# Reshaping a minibinder against a bacterial HNH nuclease domain protein

The target was a bacterial HNH nuclease domain-containing protein, or possibly one domain of it: MFTKLRDYLVSWLPLWLRPRYILEQRQRAGAWRRVRAEHLAKHPECEVCGRTNNLTVHHVFPVSLAPELELVESNLMTLCDTPCHFMFGHFFNYHCYNKNVRKLAALFRREMRNHRRCAQHHRTTTD

The starting design was an 85-residue minibinder: QFFSSSSSKLSKRMKRTAEKEVKKIVKKKKEEGMSDEDFMKLMAKPFKALVKAAEKEGPDEEEMLEAIMEYMVIFFRSWNKAAYQ

A model of the two together, with the target as the first chain:
Amino acid sequence: MFTKLRDYLVSWLPLWLRPRYILEQRQRAGAWRRVRAEHLAKHPECEVCGRTNNLTVHHVFPVSLAPELELVESNLMTLCDTPCHFMFGHFFNYHCYNKNVRKLAALFRREMRNHRRCAQHHRTTTD
Amino acid sequence: QFFSSSSSKLSKRMKRTAEKEVKKIVKKKKEEGMSDEDFMKLMAKPFKALVKAAEKEGPDEEEMLEAIMEYMVIFFRSWNKAAYQ
Repeated sequence: MFTKLRDYLVSWLPLWLRPRYILEQRQRAGAWRRVRAEHLAKHPECEVCGRTNNLTVHHVFPVSLAPELELVESNLMTLCDTPCHFMFGHFFNYHCYNKNVRKLAALFRREMRNHRRCAQHHRTTTD
Repeated sequence: QFFSSSSSKLSKRMKRTAEKEVKKIVKKKKEEGMSDEDFMKLMAKPFKALVKAAEKEGPDEEEMLEAIMEYMVIFFRSWNKAAYQ
């Protein structure tokens, strides 16, 4: 990491702990990138609508509330960024989370299958 | 099938109100050339208001999820139509 003079001076105390702390943060970021990539490889479709593009990996319990679940596979679900991540993941507000996102996603898939023979959303996902 | 054969009073009201509000917003998006981002923001207002009103009736978790599902279906269908337009 290249440090501006201000950052170097601020980080000087306790100097010997800062390199290890920075390394630990980078190792966690690397672990998340790996876990995210593995999840997308195993689950390459939005769990709500089946889209295969513009995907993100959603934390069912957000890291701010459950940091111990950040890397846990059972706390991850693949959602398209728009609209399903916003809609189902966060209830139309990124300051909220939906604790029932899996249950609602399952109910939504069932509802759409029961009422549609031709997948309306399929056309959207081919864009 | 969706939950049980009988829809709750809350779910029916949620459906009627959501259809009305979503229809207004879709019309506005079509006529004014609104961005997808602005459309999403406008859709958040009716959802927040409807959930707040529903919570005052004291529904159990299953009743609330049923009502929310009605909104989700209406929004998703409207989103697909707006994305094609």

The site was a largely hydrophobic surface. One helical stretch of the target supplied Pro83, Phe86, Met87 and Phe88, a loop added Phe91 and Phe92, and another helix contributed Leu104, Leu107 and Phe108. Charged residues such as Arg51, Lys103 and Glu111 lay around the edges. The binder covered this surface mainly with its third helix, helped by its second.

Every structure and binding outcome here was computed, and none was measured. At each step, a script mutated the working design, meaning the best one so far.

## The third helix and the Cys49 pocket

Step 1 combined F2P/E62L/F76V/Y84F. The binder's Phe76 sat in a pocket formed by target Cys49, Pro83, Met87 and Phe108, and its Glu62 made a salt bridge with target Lys103. Phe2 grazed target Glu111, while Tyr84 had no lasting partner. The set was predicted to diminish binding sharply and was discarded. No reliable complex emerged, perhaps because valine was too short for the pocket, though the other mutations may have contributed.

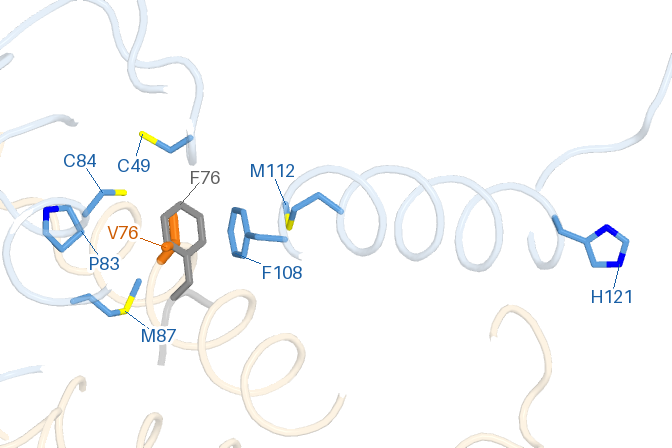
F76V near target Cys49, Pro83, Met87 and Phe108, with the old side chain in gray, the new one in orange and target residues in blue. Throughout, dashed lines are the polar contacts of just the one model drawn; the discussion ignores those that don't recur across predictions.

Step 2 tried F2Q/E61D/F76Y/K81E, changing Phe2 and the pocket residue again. The binder's Glu61 had hydrogen-bonded to target Asn100, and Lys81 had no regular contact. These mutations were predicted to boost binding, and all four entered the working design. Tyr76 kept the old contacts and added target Cys84 and Met112, while the other three made no steady contact. The binder also shifted, bringing its second helix against target Tyr94 and His95 and losing the Lys103 salt bridge. Fuller pocket packing may have helped, but tyrosine was not tested alone.

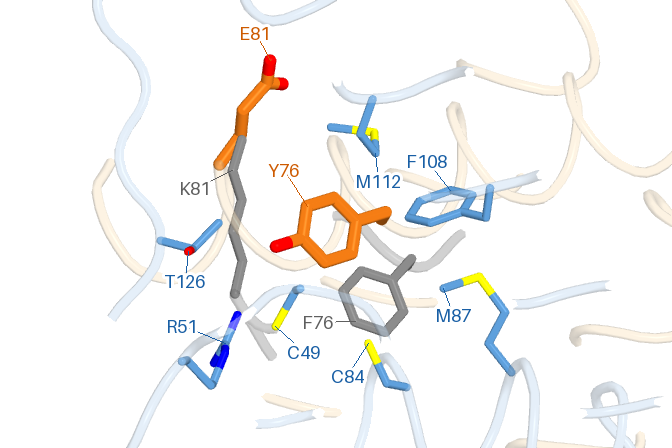
F76Y/K81E with target Cys49, Arg51, Cys84, Met87, Phe108 and Met112, the old binder laid onto the new pose.

## The Phe86 to Phe92 surface and its neighbors

In step 3, F3Y/M40S/M72L/Y76F altered three packing residues of the binder, plus Phe3, which brushed target Asn114. Met40 lay against target Phe86, Asn93, Tyr94 and His95. Met72 reached target Met87, Phe88, Phe91, Phe92 and Phe108, and Tyr76 filled the pocket. The variant was predicted to diminish binding and was dropped. In a shifted pose, Ser40 hydrogen-bonded to the target's Phe92 backbone but lost residues 93 to 95, and Leu72 lost Phe91. Phe76 kept all of tyrosine's partners, so reduced packing at 40 and 72 seemed the likelier cause.

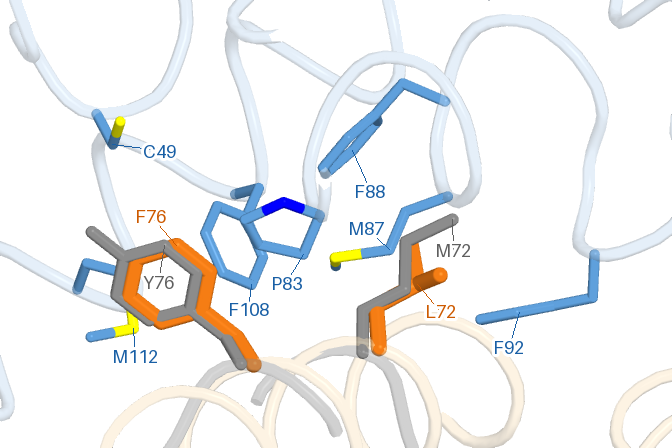
Y76F/M72L beside target Pro83, Met87, Phe88, Phe92 and Phe108.

Step 4 made Q1P/D36A/M72W/Y84R. Besides the central Met72, it replaced binder Asp36, which rested on target Tyr94, Gln1, which skimmed target Cys118, and the unengaged Tyr84. Predicted binding fell steeply, and the working design stood. The complex could not be modelled with confidence. A rigid tryptophan may not have fitted where flexible methionine had nestled among the target's rings.

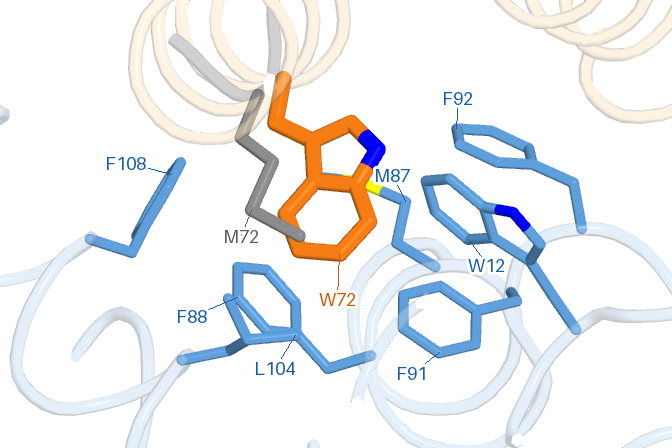
M72W among target Met87, Phe88, Phe91, Phe92 and Phe108.

Step 5 was M40L alone, at the binder methionine touching target Phe86 and residues 93 to 95. It was predicted to diminish binding greatly and was not kept. With no dependable pose, the cause was uncertain, but branched leucine may have suited this particular arrangement less well than the longer methionine.

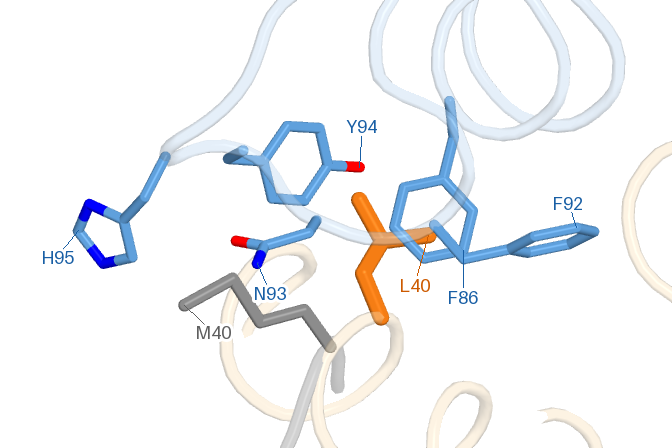
M40L near target Phe86, Asn93, Tyr94 and His95, the variant laid onto the earlier design's pose.

Step 6 brought F3T/I68R/Y71R/Y76M. Binder Ile68 and Tyr71 packed against target Phe91 and Phe92 respectively, Tyr76 held the pocket, and Phe3 was peripheral. A large predicted loss of binding ruled this set out. It gave no trustworthy pose, plausibly because two charges arrived on a hydrophobic face just as the pocket lost its ring.

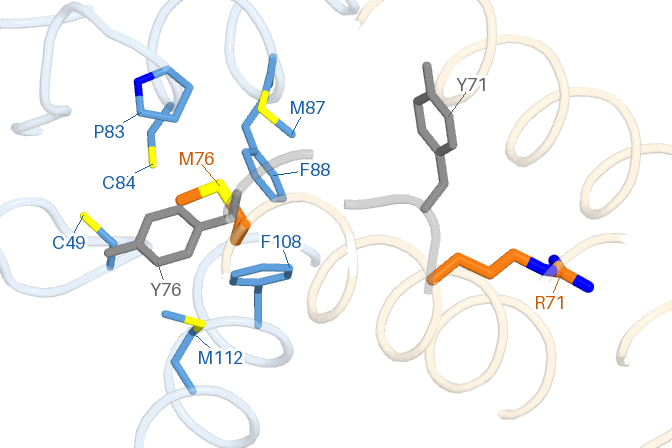
Y76M/Y71R with target Cys49, Pro83, Met87, Phe88 and Phe108.

Step 7 tested F3L/L65Y/M69W/N80T. Along with Phe3, it changed binder Leu65, on target Leu107, Met69, on target Leu104, Leu107 and Phe108, and Asn80, which hydrogen-bonded to target Arg51. This too was predicted to diminish binding severely and was set aside. No convincing complex formed, and two bulky rings may have crowded the target helix.

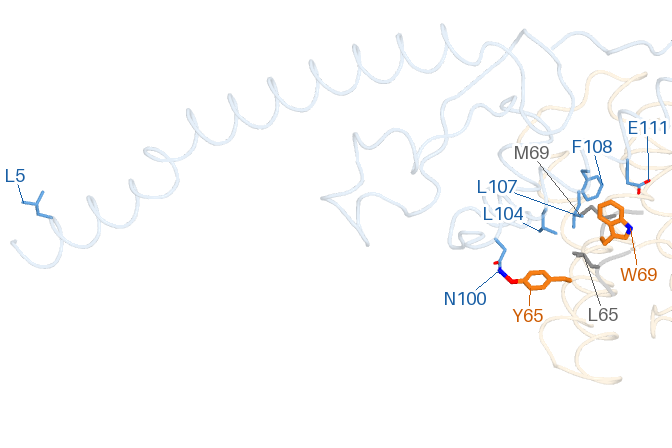
M69W/L65Y facing target Asn100, Leu104, Leu107 and Phe108.

Step 8 removed one methyl group with A44G. Binder Ala44 had touched target Phe92 at the start but no longer made a steady contact. The mutation was predicted to boost binding strongly and joined the working design. Gly44 itself only grazed Phe92, but the binder moved. Its Phe47 regained target Phe92, Met40 reached target Pro83 and Leu65 met target Lys103, while Asp36, Glu37 and Phe39 lost contacts with the target. Glycine usually destabilizes a helix, yet here the extra room may have let the second helix settle better around Phe92.

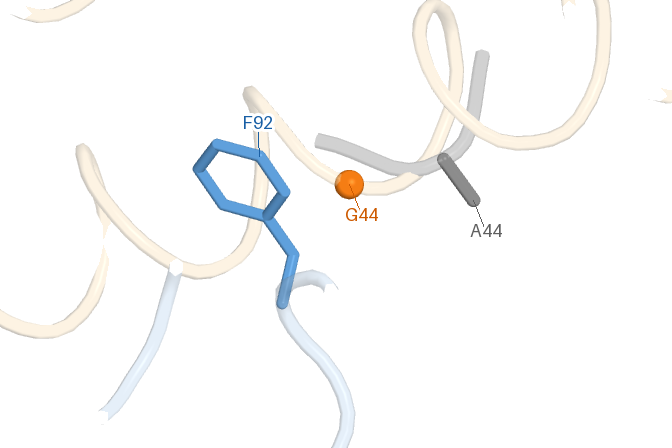
A44G next to target Phe92.

## The rim and the second helix

Step 9 introduced S4L/R77H/W79Y. Binder Ser4 had no steady partner, Arg77 lightly touched target Met112 and His115, and Trp79 lay over target Thr82 and Pro83. The trio was predicted to diminish binding and was rejected. Tyr79 kept both partners and added a hydrogen bond to Thr82, and His77 packed against Met112. However, the pose shifted and binder Met40 and Leu65 lost their recent gains, which may have outweighed the new contacts.

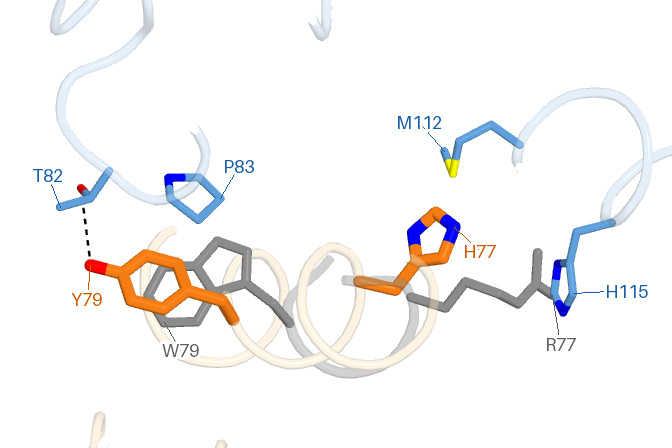
W79Y/R77H with target Thr82, Pro83, Met112 and His115.

Step 10, E62D, shortened a binder glutamate that by then had no lasting contact. Predicted binding was essentially unchanged, so Glu62 stayed. Asp62 did form a salt bridge with target Lys103, but such pairs often gain little at an interface edge, where water competes for both charges.

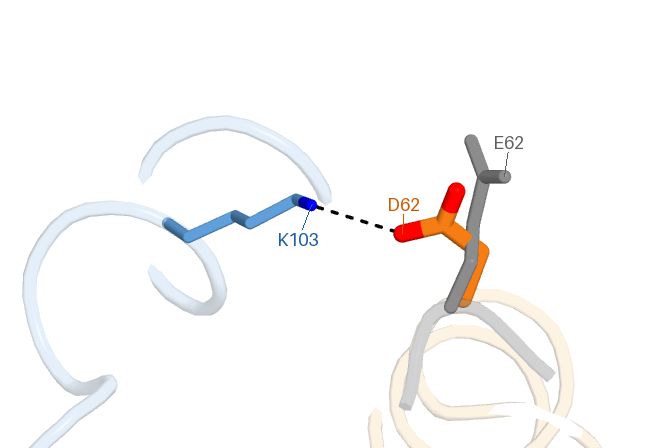
E62D beside target Lys103.

Step 11 combined E37M/M40L/F75I. Binder Glu37 was unengaged, Met40 now lay on target Thr82, Pro83 and Phe86, and Phe75 covered target Met87 and Phe92. Together they were predicted to boost binding, and all three were carried forward. Met37 and the binder's Lys41 both gained target Phe86, Leu40 packed against Pro83, Phe86 and Met87, and Ile75 kept its predecessor's partners. Better burial of Phe86 was a plausible reason, though no mutation could be credited alone. M40L had been very costly in step 5, so the new pose or the accompanying mutations probably changed what that position could accept.

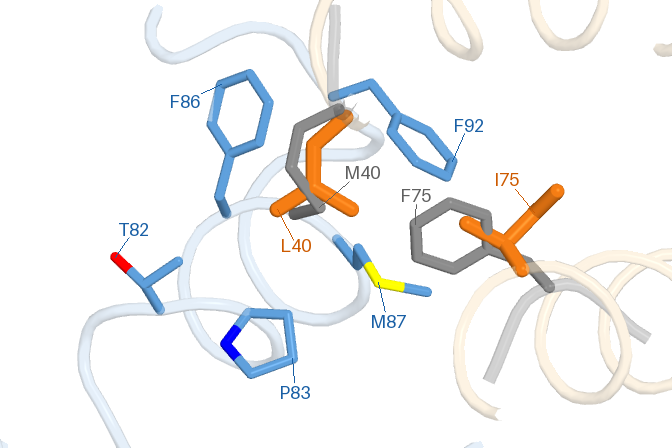
M40L/F75I against target Pro83, Phe86, Met87 and Phe92.

Step 12 tried M37F/Y71K/R77T. Binder Met37 rested on target Phe86 and Tyr71 on target Phe92, while Arg77 packed against target Met112 and His115 and hydrogen-bonded to the latter. The combination was predicted to diminish binding heavily and was abandoned. Phe37 added target Tyr94, but Lys71 made no steady contact and Thr77 kept only Met112. Binder Phe47 and Ile68 also came off target Phe91, suggesting that uncovering the aromatic loop was costly.

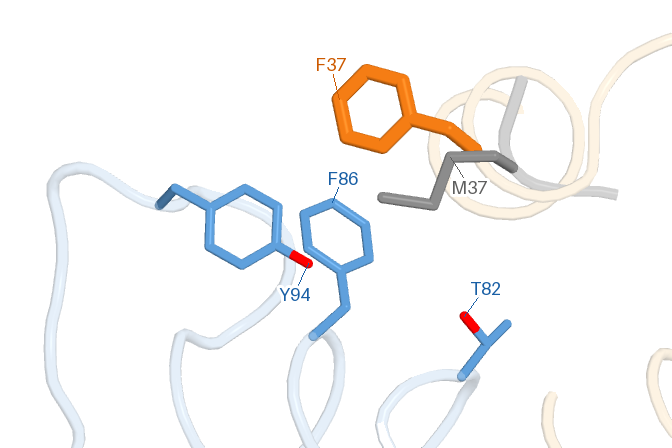
M37F near target Thr82, Phe86 and Tyr94.

## Along the helix from Lys103 to His115

Step 13 was E66Q, at a binder residue that just brushed target Leu107. It left predicted binding about level and was not adopted. Gln66 made the same faint contact, so the charge there seemed to matter little.

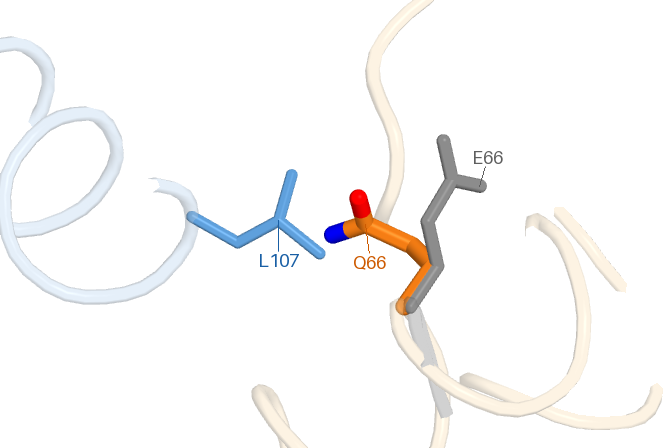
E66Q alongside target Leu107.

Step 14 isolated R77H, replacing the binder arginine that touched target Met112 and hydrogen-bonded to His115. The prediction hardly moved, and Arg77 remained. His77 kept Met112 but lost His115, implying that this hydrogen bond contributed little.

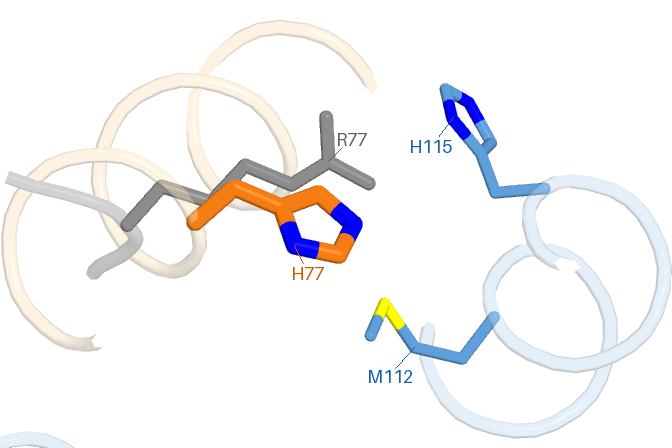
R77H with target Met112 and His115.

Step 15 made L65Q/M69R/V73K/W79L. Binder Leu65 touched target Asn100 and Lys103, Met69 and Val73 together covered target Leu107, Phe108, Glu111 and Met112, and Trp79 lay on target Arg51, Thr82 and Pro83. Binding was predicted to diminish drastically, and the variant went no further. It had no credible pose. Although Glu111 offered an opposite charge, the new arginine and lysine probably suited the surrounding hydrophobic surface poorly.

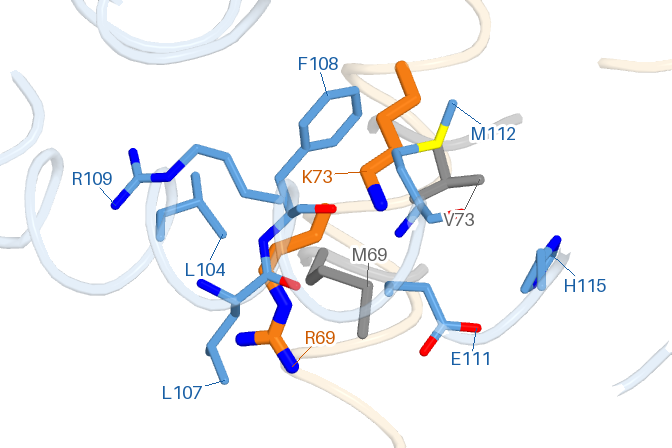
M69R/V73K near target Leu107, Phe108, Glu111 and Met112, the variant laid onto the earlier design's pose.

Step 16 tested L65R/E66R/E70L/I75Y. Binder Leu65 lay against target Asn100 and Lys103, Glu66 grazed target Leu107, Glu70 sat near the like-charged target Glu111, and Ile75 packed on target Met87 and Phe92. The predicted drop in binding was large, so none was kept. Leu70 removed the charge clash, but Arg65 only skimmed Asn100 and Tyr75 only skimmed Met87. Lost packing likely dominated, perhaps with repulsion between Arg65 and target Lys103.

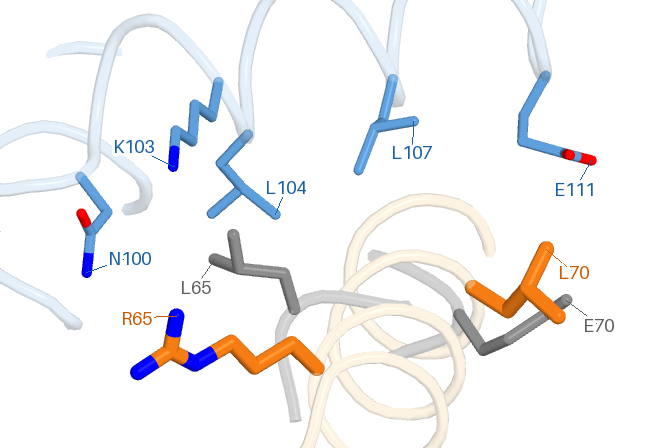
L65R/E70L facing target Asn100, Lys103, Leu107 and Glu111.

## Around Arg51, Pro83 and the aromatic loop

Step 17 combined F3Y/K23A/I68K/W79Y. Binder Phe3 and Lys23 had no steady contacts, Ile68 touched target Phe91 and Leu104, and Trp79 covered target Arg51, Thr82 and Pro83. Predicted binding held roughly steady, leaving the working design in place. Lys68 kept only light contact and Tyr79 lost Arg51. A new salt bridge from binder Glu66 to target Arg110, along with relief of the Glu111 clash, may have compensated.

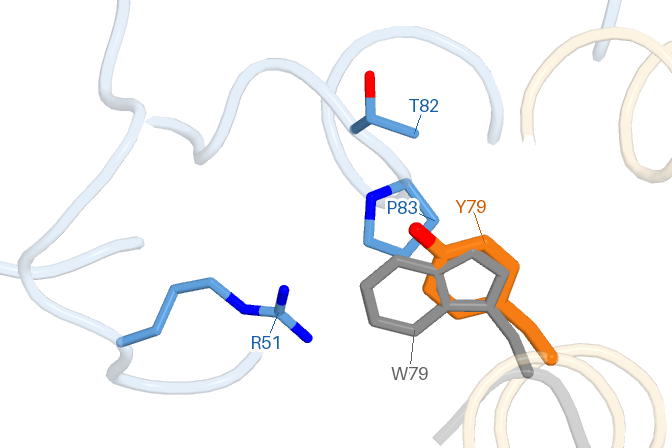
W79Y by target Arg51, Thr82 and Pro83.

Step 18, E66Q/R77H/N80E, repeated the mutations near target Leu107 and His115 and changed binder Asn80, now without a regular partner. Binding was predicted to stay much the same, and the set was not retained. Glu80 formed a salt bridge with target Arg51, another edge pairing with no evident net benefit.

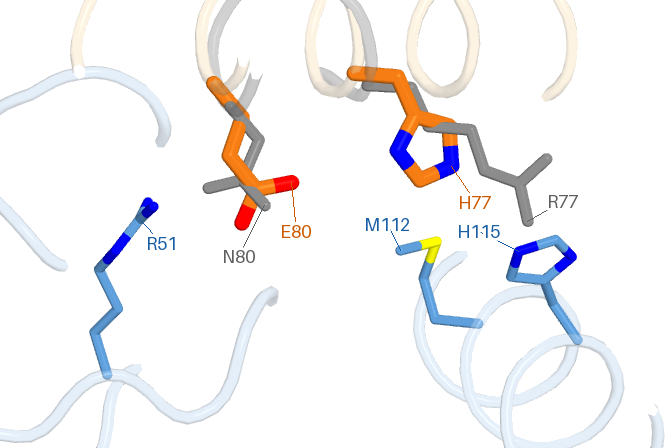
R77H/N80E with target Arg51, Met112 and His115.

Step 19 tried L40M/M43E/F47Y/E70P. Binder Leu40 packed against target Pro83, Phe86 and Met87, Met43 against Phe92, and Phe47 against Phe91 and Phe92, while Glu70 neighbored target Glu111. These mutations were predicted to diminish binding substantially and were discarded. The binder shifted, with Met40 and Tyr47 touching only Phe92 and Glu43 making no steady contact. New interactions between binder Glu57 and target Tyr97 and Lys99 apparently could not replace that packing, and proline may also have distorted the third helix.

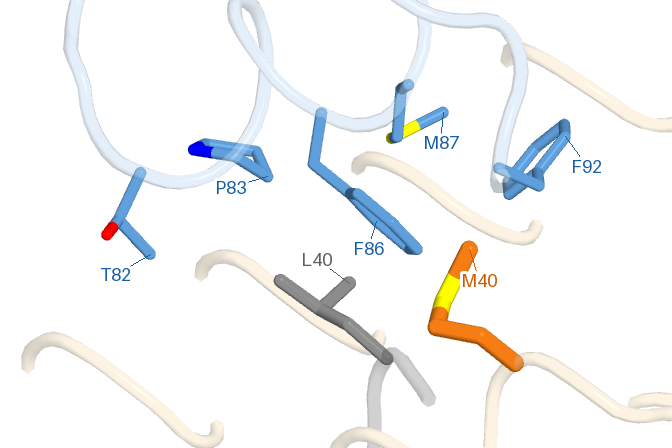
L40M near target Pro83, Phe86, Met87 and Phe92.

## What this target wants from a binder

The best design overall came from step 11 and carried F2Q/E37M/M40L/A44G/E61D/F75I/F76Y/K81E: QQFSSSSSKLSKRMKRTAEKEVKKIVKKKKEEGMSDMDFLKLMGKPFKALVKAAEKEGPDDEEMLEAIMEYMVIIYRSWNEAAYQ

Its interface was modelled with confidence, and it was predicted to bind far better than the starting design.

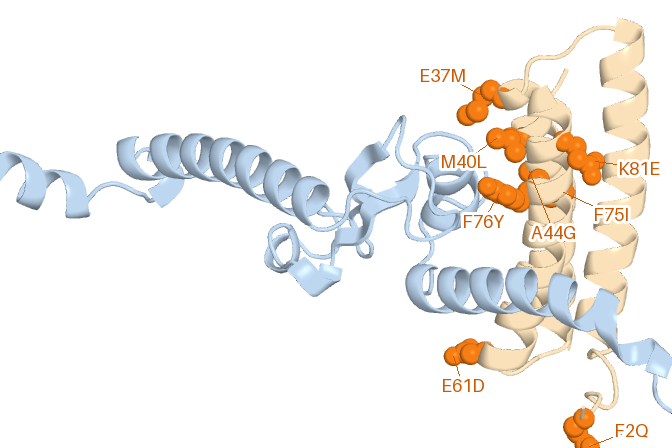
The final complex, with the target in pale blue, the binder in pale orange and side chains that differ from the start as orange spheres.

The predictions favor a continuous hydrophobic face. On the binder's third helix, that means methionine at 72 among the target's phenylalanines, an aromatic ring at 76 in the Cys49 pocket, and moderate nonpolar side chains at 65, 69, 73 and 75. Tyr71 helps cover target Phe92, and tryptophan, or possibly tyrosine, at 79 covers target Pro83. On the second helix, they favor Met37 and Leu40 around target Phe86, and Met43 and Phe47 against the aromatic loop. Glycine at 44 gave the clearest gain from a single mutation, while the preference at 40 depended on context.

The predictions argue against charges at 43, 65, 69, 71 and 73, tryptophan at 69 or 72, and loss of the ring at 76, although all of these were tested alongside other mutations. Binder positions 62, 66, 77 and 80 tolerated the modest polar swaps tried at the rim, but the salt bridges gained there brought no clear predicted benefit.